Point mutations in a nanobody designed against a DUF1844 domain-containing protein

The target was a DUF1844 domain-containing protein from Acidobacteriota bacterium: MDTQDQNGISFASFVLSLATTTAVHFGDIPDPNTGKRGEPDLAAAGHIIELIAMLQEKTRGNLSSPEEKLLDDLLYELRLRFVQAQQGDRRIVEP

The starting nanobody (VHH), numbered sequentially rather than by an antibody convention: QVQLVESGGGLVQAGGSLRLSCAASGIIVVFSDVAWYRQDPGKQRALVARIRNDGSTDYDDSVKGRFTISRDNAKNTVHLQMNSLKPEDTAVYYCNARRARSPDEYWGQGTQVTVSS

This is the structural model for those sequences.
Amino acid sequence: MDTQDQNGISFASFVLSLATTTAVHFGDIPDPNTGKRGEPDLAAAGHIIELIAMLQEKTRGNLSSPEEKLLDDLLYELRLRFVQAQQGDRRIVEP
Amino acid sequence: QVQLVESGGGLVQAGGSLRLSCAASGIIVVFSDVAWYRQDPGKQRALVARIRNDGSTDYDDSVKGRFTISRDNAKNTVHLQMNSLKPEDTAVYYCNARRARSPDEYWGQGTQVTVSS
Repeated sequence: MDTQDQNGISFASFVLSLATTTAVHFGDIPDPNTGKRGEPDLAAAGHIIELIAMLQEKTRGNLSSPEEKLLDDLLYELRLRFVQAQQGDRRIVEP
Repeated sequence: QVQLVESGGGLVQAGGSLRLSCAASGIIVVFSDVAWYRQDPGKQRALVARIRNDGSTDYDDSVKGRFTISRDNAKNTVHLQMNSLKPEDTAVYYCNARRARSPDEYWGQGTQVTVSS
């Protein structure tokens, strides 16, 4: 039987939604519950990055080429942003 | 490799509407500032609208109230809804993207918008 890709749920939209949640934890976009950008929560961001890395491993050999590329690109972007956040350059104007 | 693909341009009568789309790959829209620029022949590209990674937006004064920039993070796509089009809006429209906190900019190939009287 064919897969259920026609049902509107996609792996791509799922992992991009995780990326959006990580952006909230970095303080890069507003928290949808408060409407405000919070202080960075690098522990929470790091946990989601590790979740995505675990998904990449558990899905090995079972993704389309565009899905594989998306995971590679996403993990690269998230890890780069995580390193930037650890360097503390986000707080340039705090007296 | 970053790629930005614009679509939705064309010929439209004054007062009409068009919706431009910018589909991105190799760059993640939710971590990026994405903008639409337009260029008249012989002139520099001028900012039309921007959506920043934090969701905030800016518009050139000439398009405020008529154009709306938006993004669909799940489809990694940015749109420009253009309403009440005027002949002055005739230009090549370019998608521009920049990773937040990075100097690197990326440009699409452009899409022609022509508004006739």

All structures and changes in binding described here are computational predictions, not measurements.

Trial 1 introduced R101Y into CDR3, and predicted affinity increased greatly. The arginine had rested against target R90. The tyrosine kept that contact, packed against target D28, R81 and R91, and hydrogen-bonded to D28 and, through a backbone interaction, to Q84. Elsewhere, binder A100 formed a main-chain hydrogen bond with target I92, and binder D33 gained a salt bridge to target R91 while coming close to the like-charged E94. This arginine-rich patch probably suited a neutral aromatic ring better than another positive charge. The R101Y variant became the template.

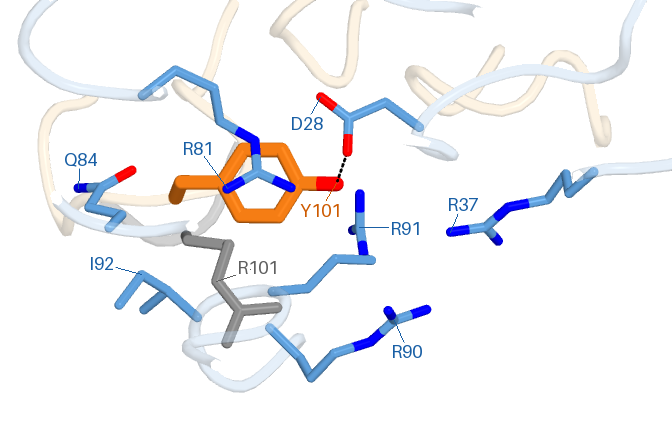
R101Y among target D28, R81, Q84, R90 and R91, with the old side chain in gray, the new one in orange and target residues in blue. Dashes in these pictures mark polar contacts in a single prediction; the discussion ignores those that don't recur across predictions.

In trial 2, V30A in CDR1 gave a much poorer predicted binder than the template. The valine had packed against target A23, in a helix, and I29, in a loop. No reliable binding pose emerged for the variant, so its contacts could not be examined, but alanine may have been too small to fill this nonpolar site.

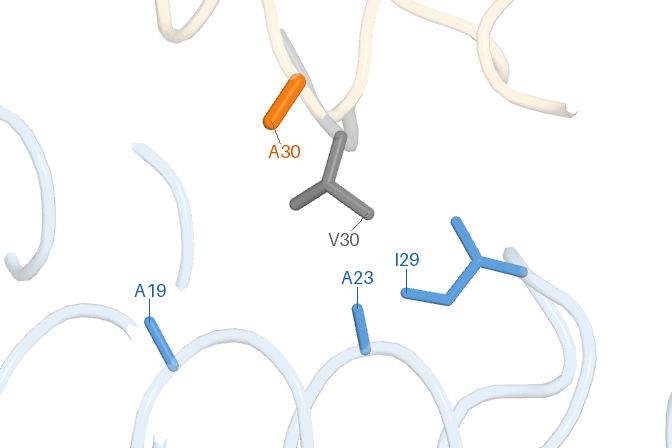
V30A beside target A19, A23 and I29.

Trial 3 tested G26I, also in CDR1, which was predicted to be severely damaging. The glycine had only grazed target K69 and D73, and the variant could not be placed on the target with confidence. So little contact does not explain the loss; a branched side chain may have crowded the site or disturbed the shape of the loop.

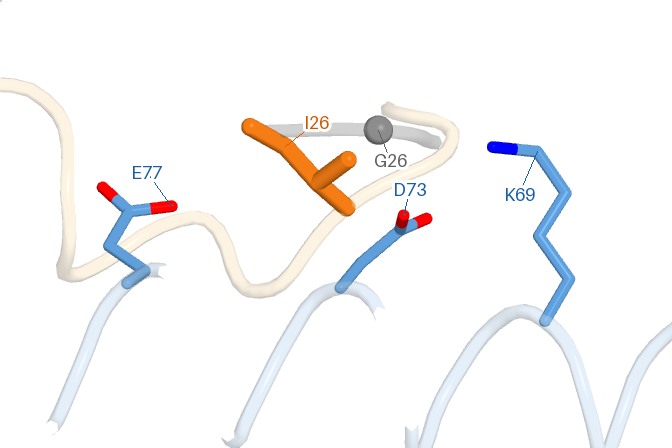
G26I, laid onto the template's pose, near target K69, D73 and E77.

With I27F at the next CDR1 position, in trial 4, predicted affinity decreased. The isoleucine had made marginal contact with target E77, and the phenylalanine merely brushed D73 and E77, while binder framework residue N73 lost its packing against target T20. The larger ring apparently found little to grip on these acidic residues.

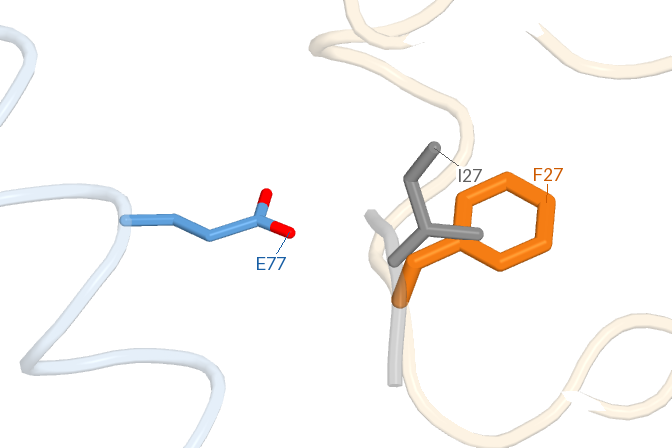
I27F next to target E77.

Trial 5 made the CDR1 mutation V30L, which underperformed the template in silico. Whereas valine had nestled against target A23 and I29, leucine only skimmed L16, A19 and T20, and the nanobody shifted on the target. Binder I28 gained packing with target D73 but lost L16, binder F31 gained A19 but lost F26, and the salt bridge from binder D33 to target R91 disappeared. Together with V30A, this suggested that a close fit mattered here as well as hydrophobicity.

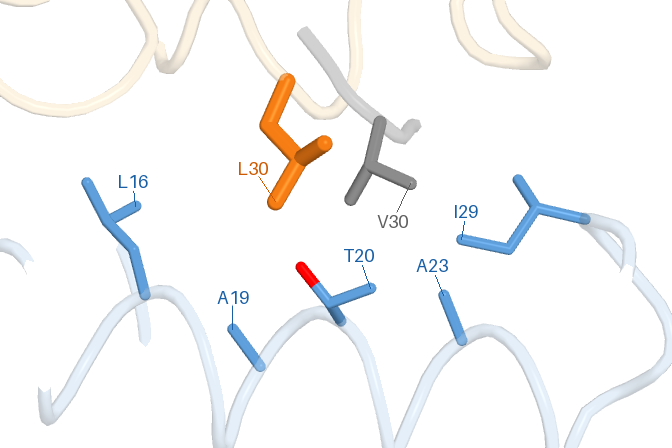
V30L with target L16, A19, T20, A23 and I29.

In trial 6, the CDR1 mutation I27Y caused a large decrease in predicted affinity. The isoleucine's light touch on target E77 offered little explanation, and the variant yielded no dependable pose. Both aromatic replacements had fared worse than isoleucine, perhaps because this residue helped to hold CDR1 in shape and a ring fitted that role poorly.

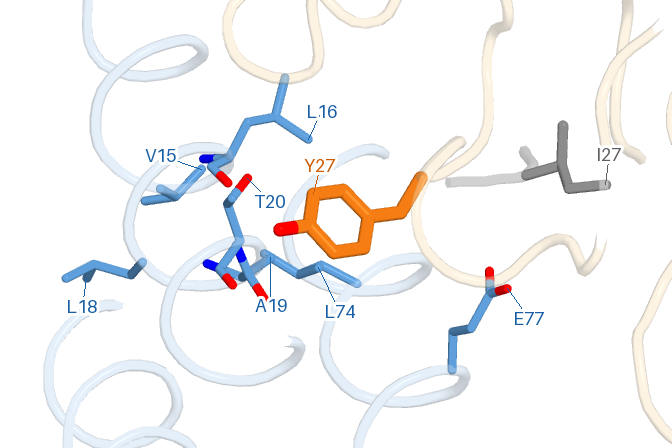
I27Y, superimposed on the template's pose, with target L16, A19, T20, L74 and E77.

Trial 7 placed G26Y in CDR1 and produced a far poorer predicted binder. The glycine had lain at the edge of contact with target K69 and D73; with tyrosine, the position of the nanobody was uncertain. As with isoleucine, either added bulk or lost backbone freedom could have been responsible.

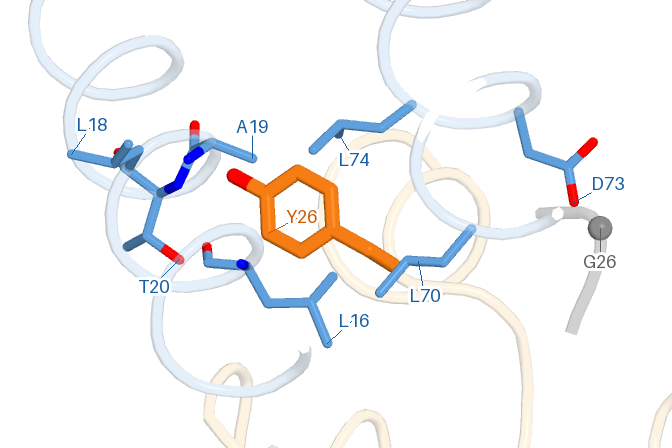
G26Y, overlaid on the template's pose, near target L16, L70, D73 and L74.

G26S, the CDR1 mutation of trial 8, underperformed by a wide margin in silico. Even a small polar side chain, in place of the glycine beside target K69 and D73, left no convincing pose. Bulk alone was therefore an unlikely explanation for the results at this position. Glycine can adopt backbone angles that other residues disfavor, and the loop may have depended on them.

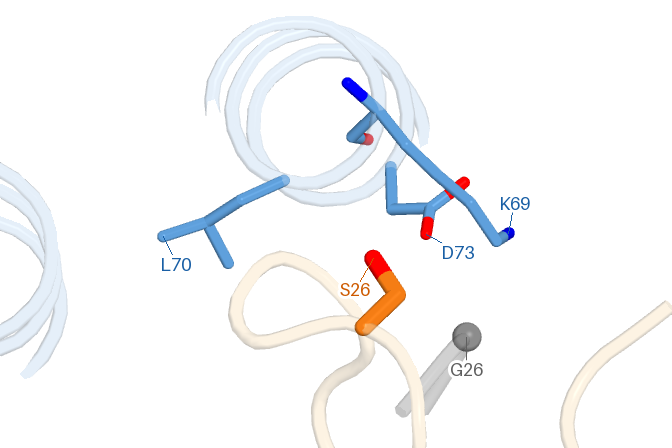
G26S, laid onto the template's pose, beside target K69, L70 and D73.

Trial 9 examined R52N in CDR2, and predicted affinity decreased. The arginine had formed a salt bridge with target E94, although it also lay near the positive charge of target R91. The shorter asparagine made no persistent contact with the target. Removing an interaction without supplying another probably outweighed any relief of repulsion.

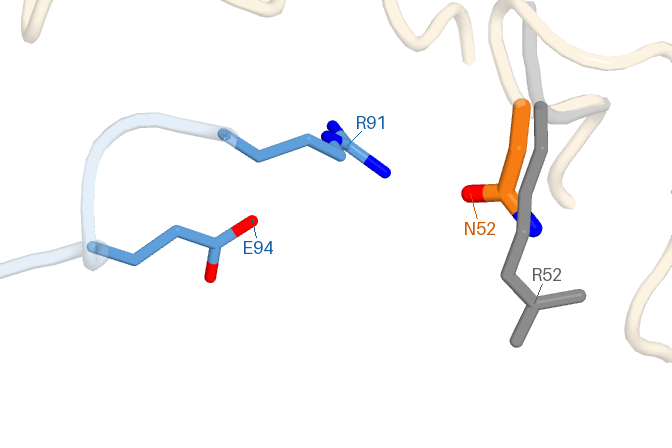
R52N near target R91 and E94.

In trial 10, V30K in CDR1 was predicted to be highly damaging. Valine's contacts with target A23 and I29 had been nonpolar, and no trustworthy pose was obtained with lysine. A long, charged side chain would be expected to suit such a site badly. Smaller, larger and charged replacements had now all fallen short, consistent with a snug hydrophobic position.

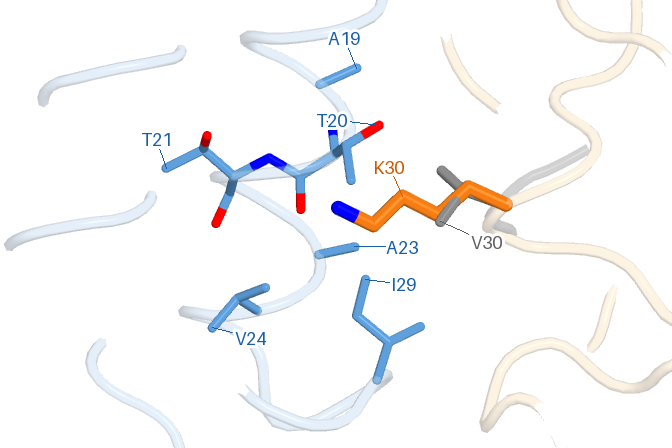
V30K, superimposed on the template's pose, among target A19, T20, A23, V24 and I29.

Trial 11 introduced I28F into CDR1, and the variant outperformed the template in silico. The isoleucine had packed against target L16, L74 and E77, with a backbone hydrogen bond to E77. Phenylalanine lost that bond but kept the packing and extended it to target L70 and D73. Binder N73 lost contact with target T20, and binder D58 approached the like-charged target E94. Fuller coverage of the leucine-rich helical surface seemed to outweigh these costs. I28F was carried forward with R101Y in the new template.

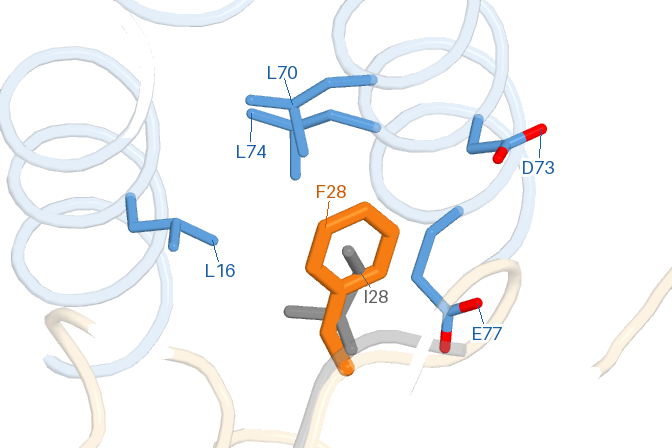
I28F against target L16, L70, D73, L74 and E77.

F28M, at the same CDR1 position, gave a poorer predicted binder in trial 12. Methionine retained target L74 and E77, reached A19 and restored the backbone hydrogen bond to E77, but gave up the ring's contacts with L16, L70 and D73. Binder N73 regained target T20, while binder R99 stopped packing against target E77. A broad, rigid ring thus appeared more valuable here than either a flexible chain or the hydrogen bond.

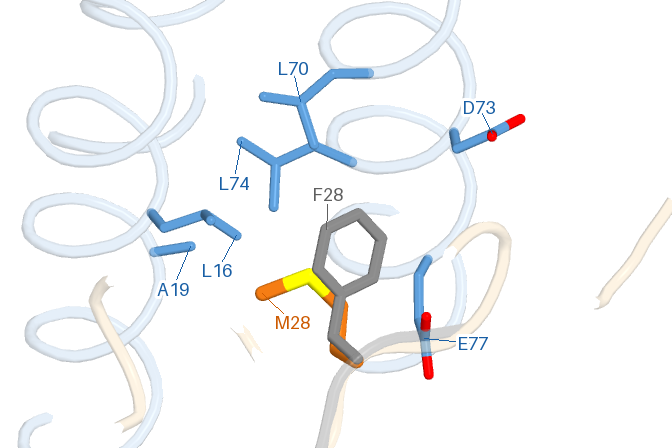
F28M with target L16, A19, L70, D73, L74 and E77.

Trial 13 tested Y101Q in CDR3, and predicted affinity decreased sharply. Glutamine made only glancing contact with target D28, R81 and Q84, losing the tyrosine's hydrogen bonds and its packing against R90 and R91. More distant contacts also went: binder Q1 with target K69, binder V30 with target A23, and binder F31 with target E77. A neutral polar group was apparently insufficient without the flat ring to lie against the arginines.

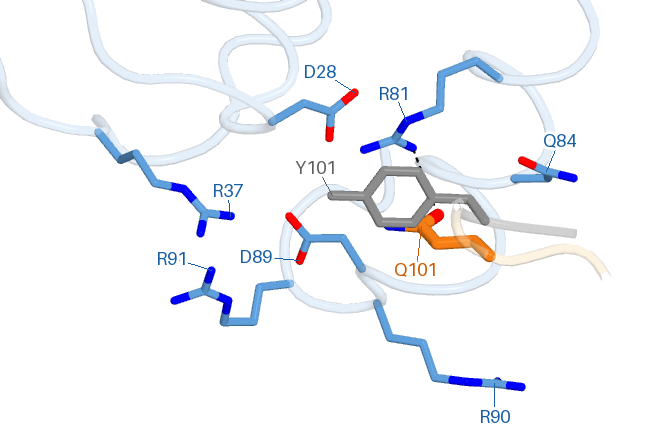
Y101Q among target D28, R81, Q84, R90 and R91.

In trial 14, the CDR2 mutation R52F was predicted to be advantageous. The arginine had packed and formed a salt bridge with target E94 while sitting near target R91; phenylalanine instead packed against P95, the target's C-terminal residue. Binder V30 moved from target A23 to T20, which binder N73 also contacted again. Binder R50 lost its salt bridge to target E94, binder D33 moved away from that like charge, and binder R98 drew near target R91. Since asparagine had also removed the charge without benefit, the gain probably came from the ring's contact with proline, a common partner of aromatic residues. R52F joined the template.

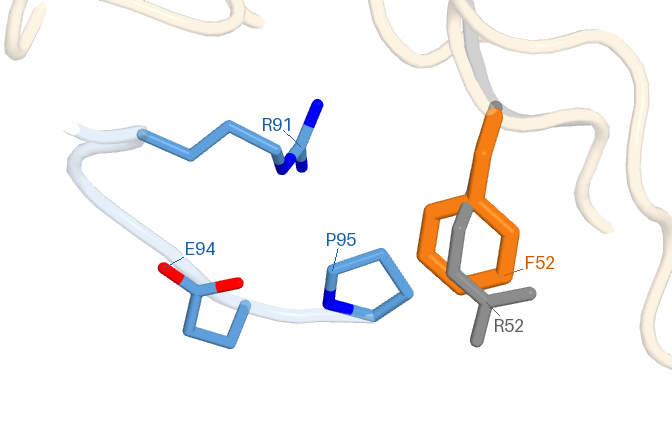
R52F beside target R91, E94 and P95.

Trial 15 made Y101V in CDR3, which substantially underperformed the template in silico. Valine packed against target L80 and Q84 but lost the tyrosine's hydrogen bonds and its contacts with D28, R81, R90 and R91. Binder F52 also parted from target P95 and binder N73 from target T20, although binder R98 no longer lay near the like-charged R91. Arginine, glutamine and valine had all done much worse than tyrosine, suggesting that its combination of reach, ring and hydroxyl mattered.

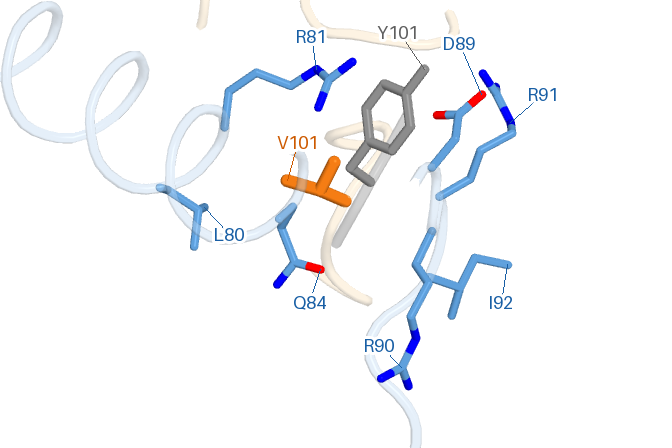
Y101V with target L80, R81, Q84, R90 and R91.

With D33Y in CDR1, in trial 16, predicted affinity decreased. The aspartate had formed a salt bridge with target R91. Tyrosine packed against target R91 and V93 and hydrogen-bonded to R91 and the V93 backbone, while binder D54 took up a salt bridge to R91 and binder R98 moved away from it. However, binder V30 lost target T20 and binder F31 lost target R81. The new contacts apparently did not repay the loss of the original charge pair and of packing elsewhere in CDR1. The template was retained.

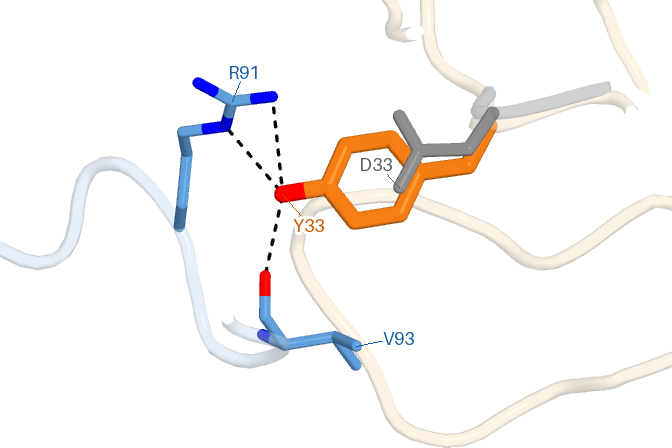
D33Y next to target R91 and V93.

The best design combined I28F, R52F and R101Y, had a confidently modelled interface and was a far better predicted binder than the starting nanobody.

Its sequence was: QVQLVESGGGLVQAGGSLRLSCAASGIFVVFSDVAWYRQDPGKQRALVARIFNDGSTDYDDSVKGRFTISRDNAKNTVHLQMNSLKPEDTAVYYCNARRAYSPDEYWGQGTQVTVSS

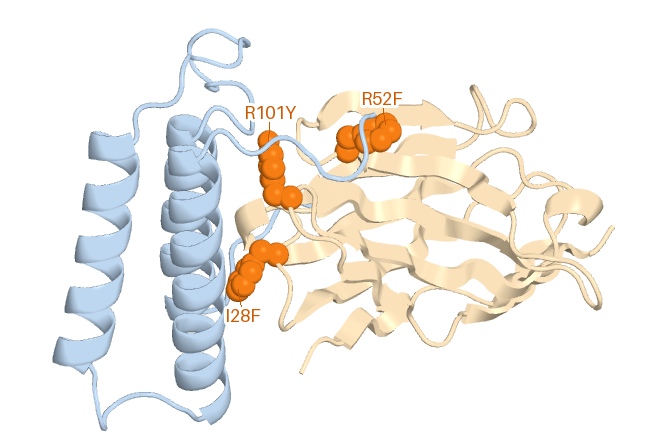
The final complex, with the target in pale blue, the binder in pale orange and the side chains that differ from the start as orange spheres.

Overall, the predictions favored hydrophobic CDR1 side chains against the target's helices: phenylalanine at binder position 28 over target L16, L70 and L74, and a compact valine at position 30 beside target T20 and I29. Binder F31, which was never varied, packed against target A23, F26, E77, L78 and R81. On the target's C-terminal loop, the predictions favored tyrosine at binder position 101, lying against R90 and R91 and hydrogen-bonding to nearby D28, phenylalanine at position 52 against P95, and aspartate at position 33 paired with R91. Salt bridges from binder D54 to target R37 and from binder R99 to target E77, and the main-chain bond from binder A100 to target I92, supported the modelled interface, although those binder positions were not tested.

The predictions disfavored replacing binder G26, placing a ring at position 27, changing the size or charge of V30, and trading the aromatic residues at 28, 52 and 101 for the non-aromatic ones tried. Rings were favored where they found a complementary target surface, but not at position 33, where one displaced a salt bridge and CDR1 lost packing.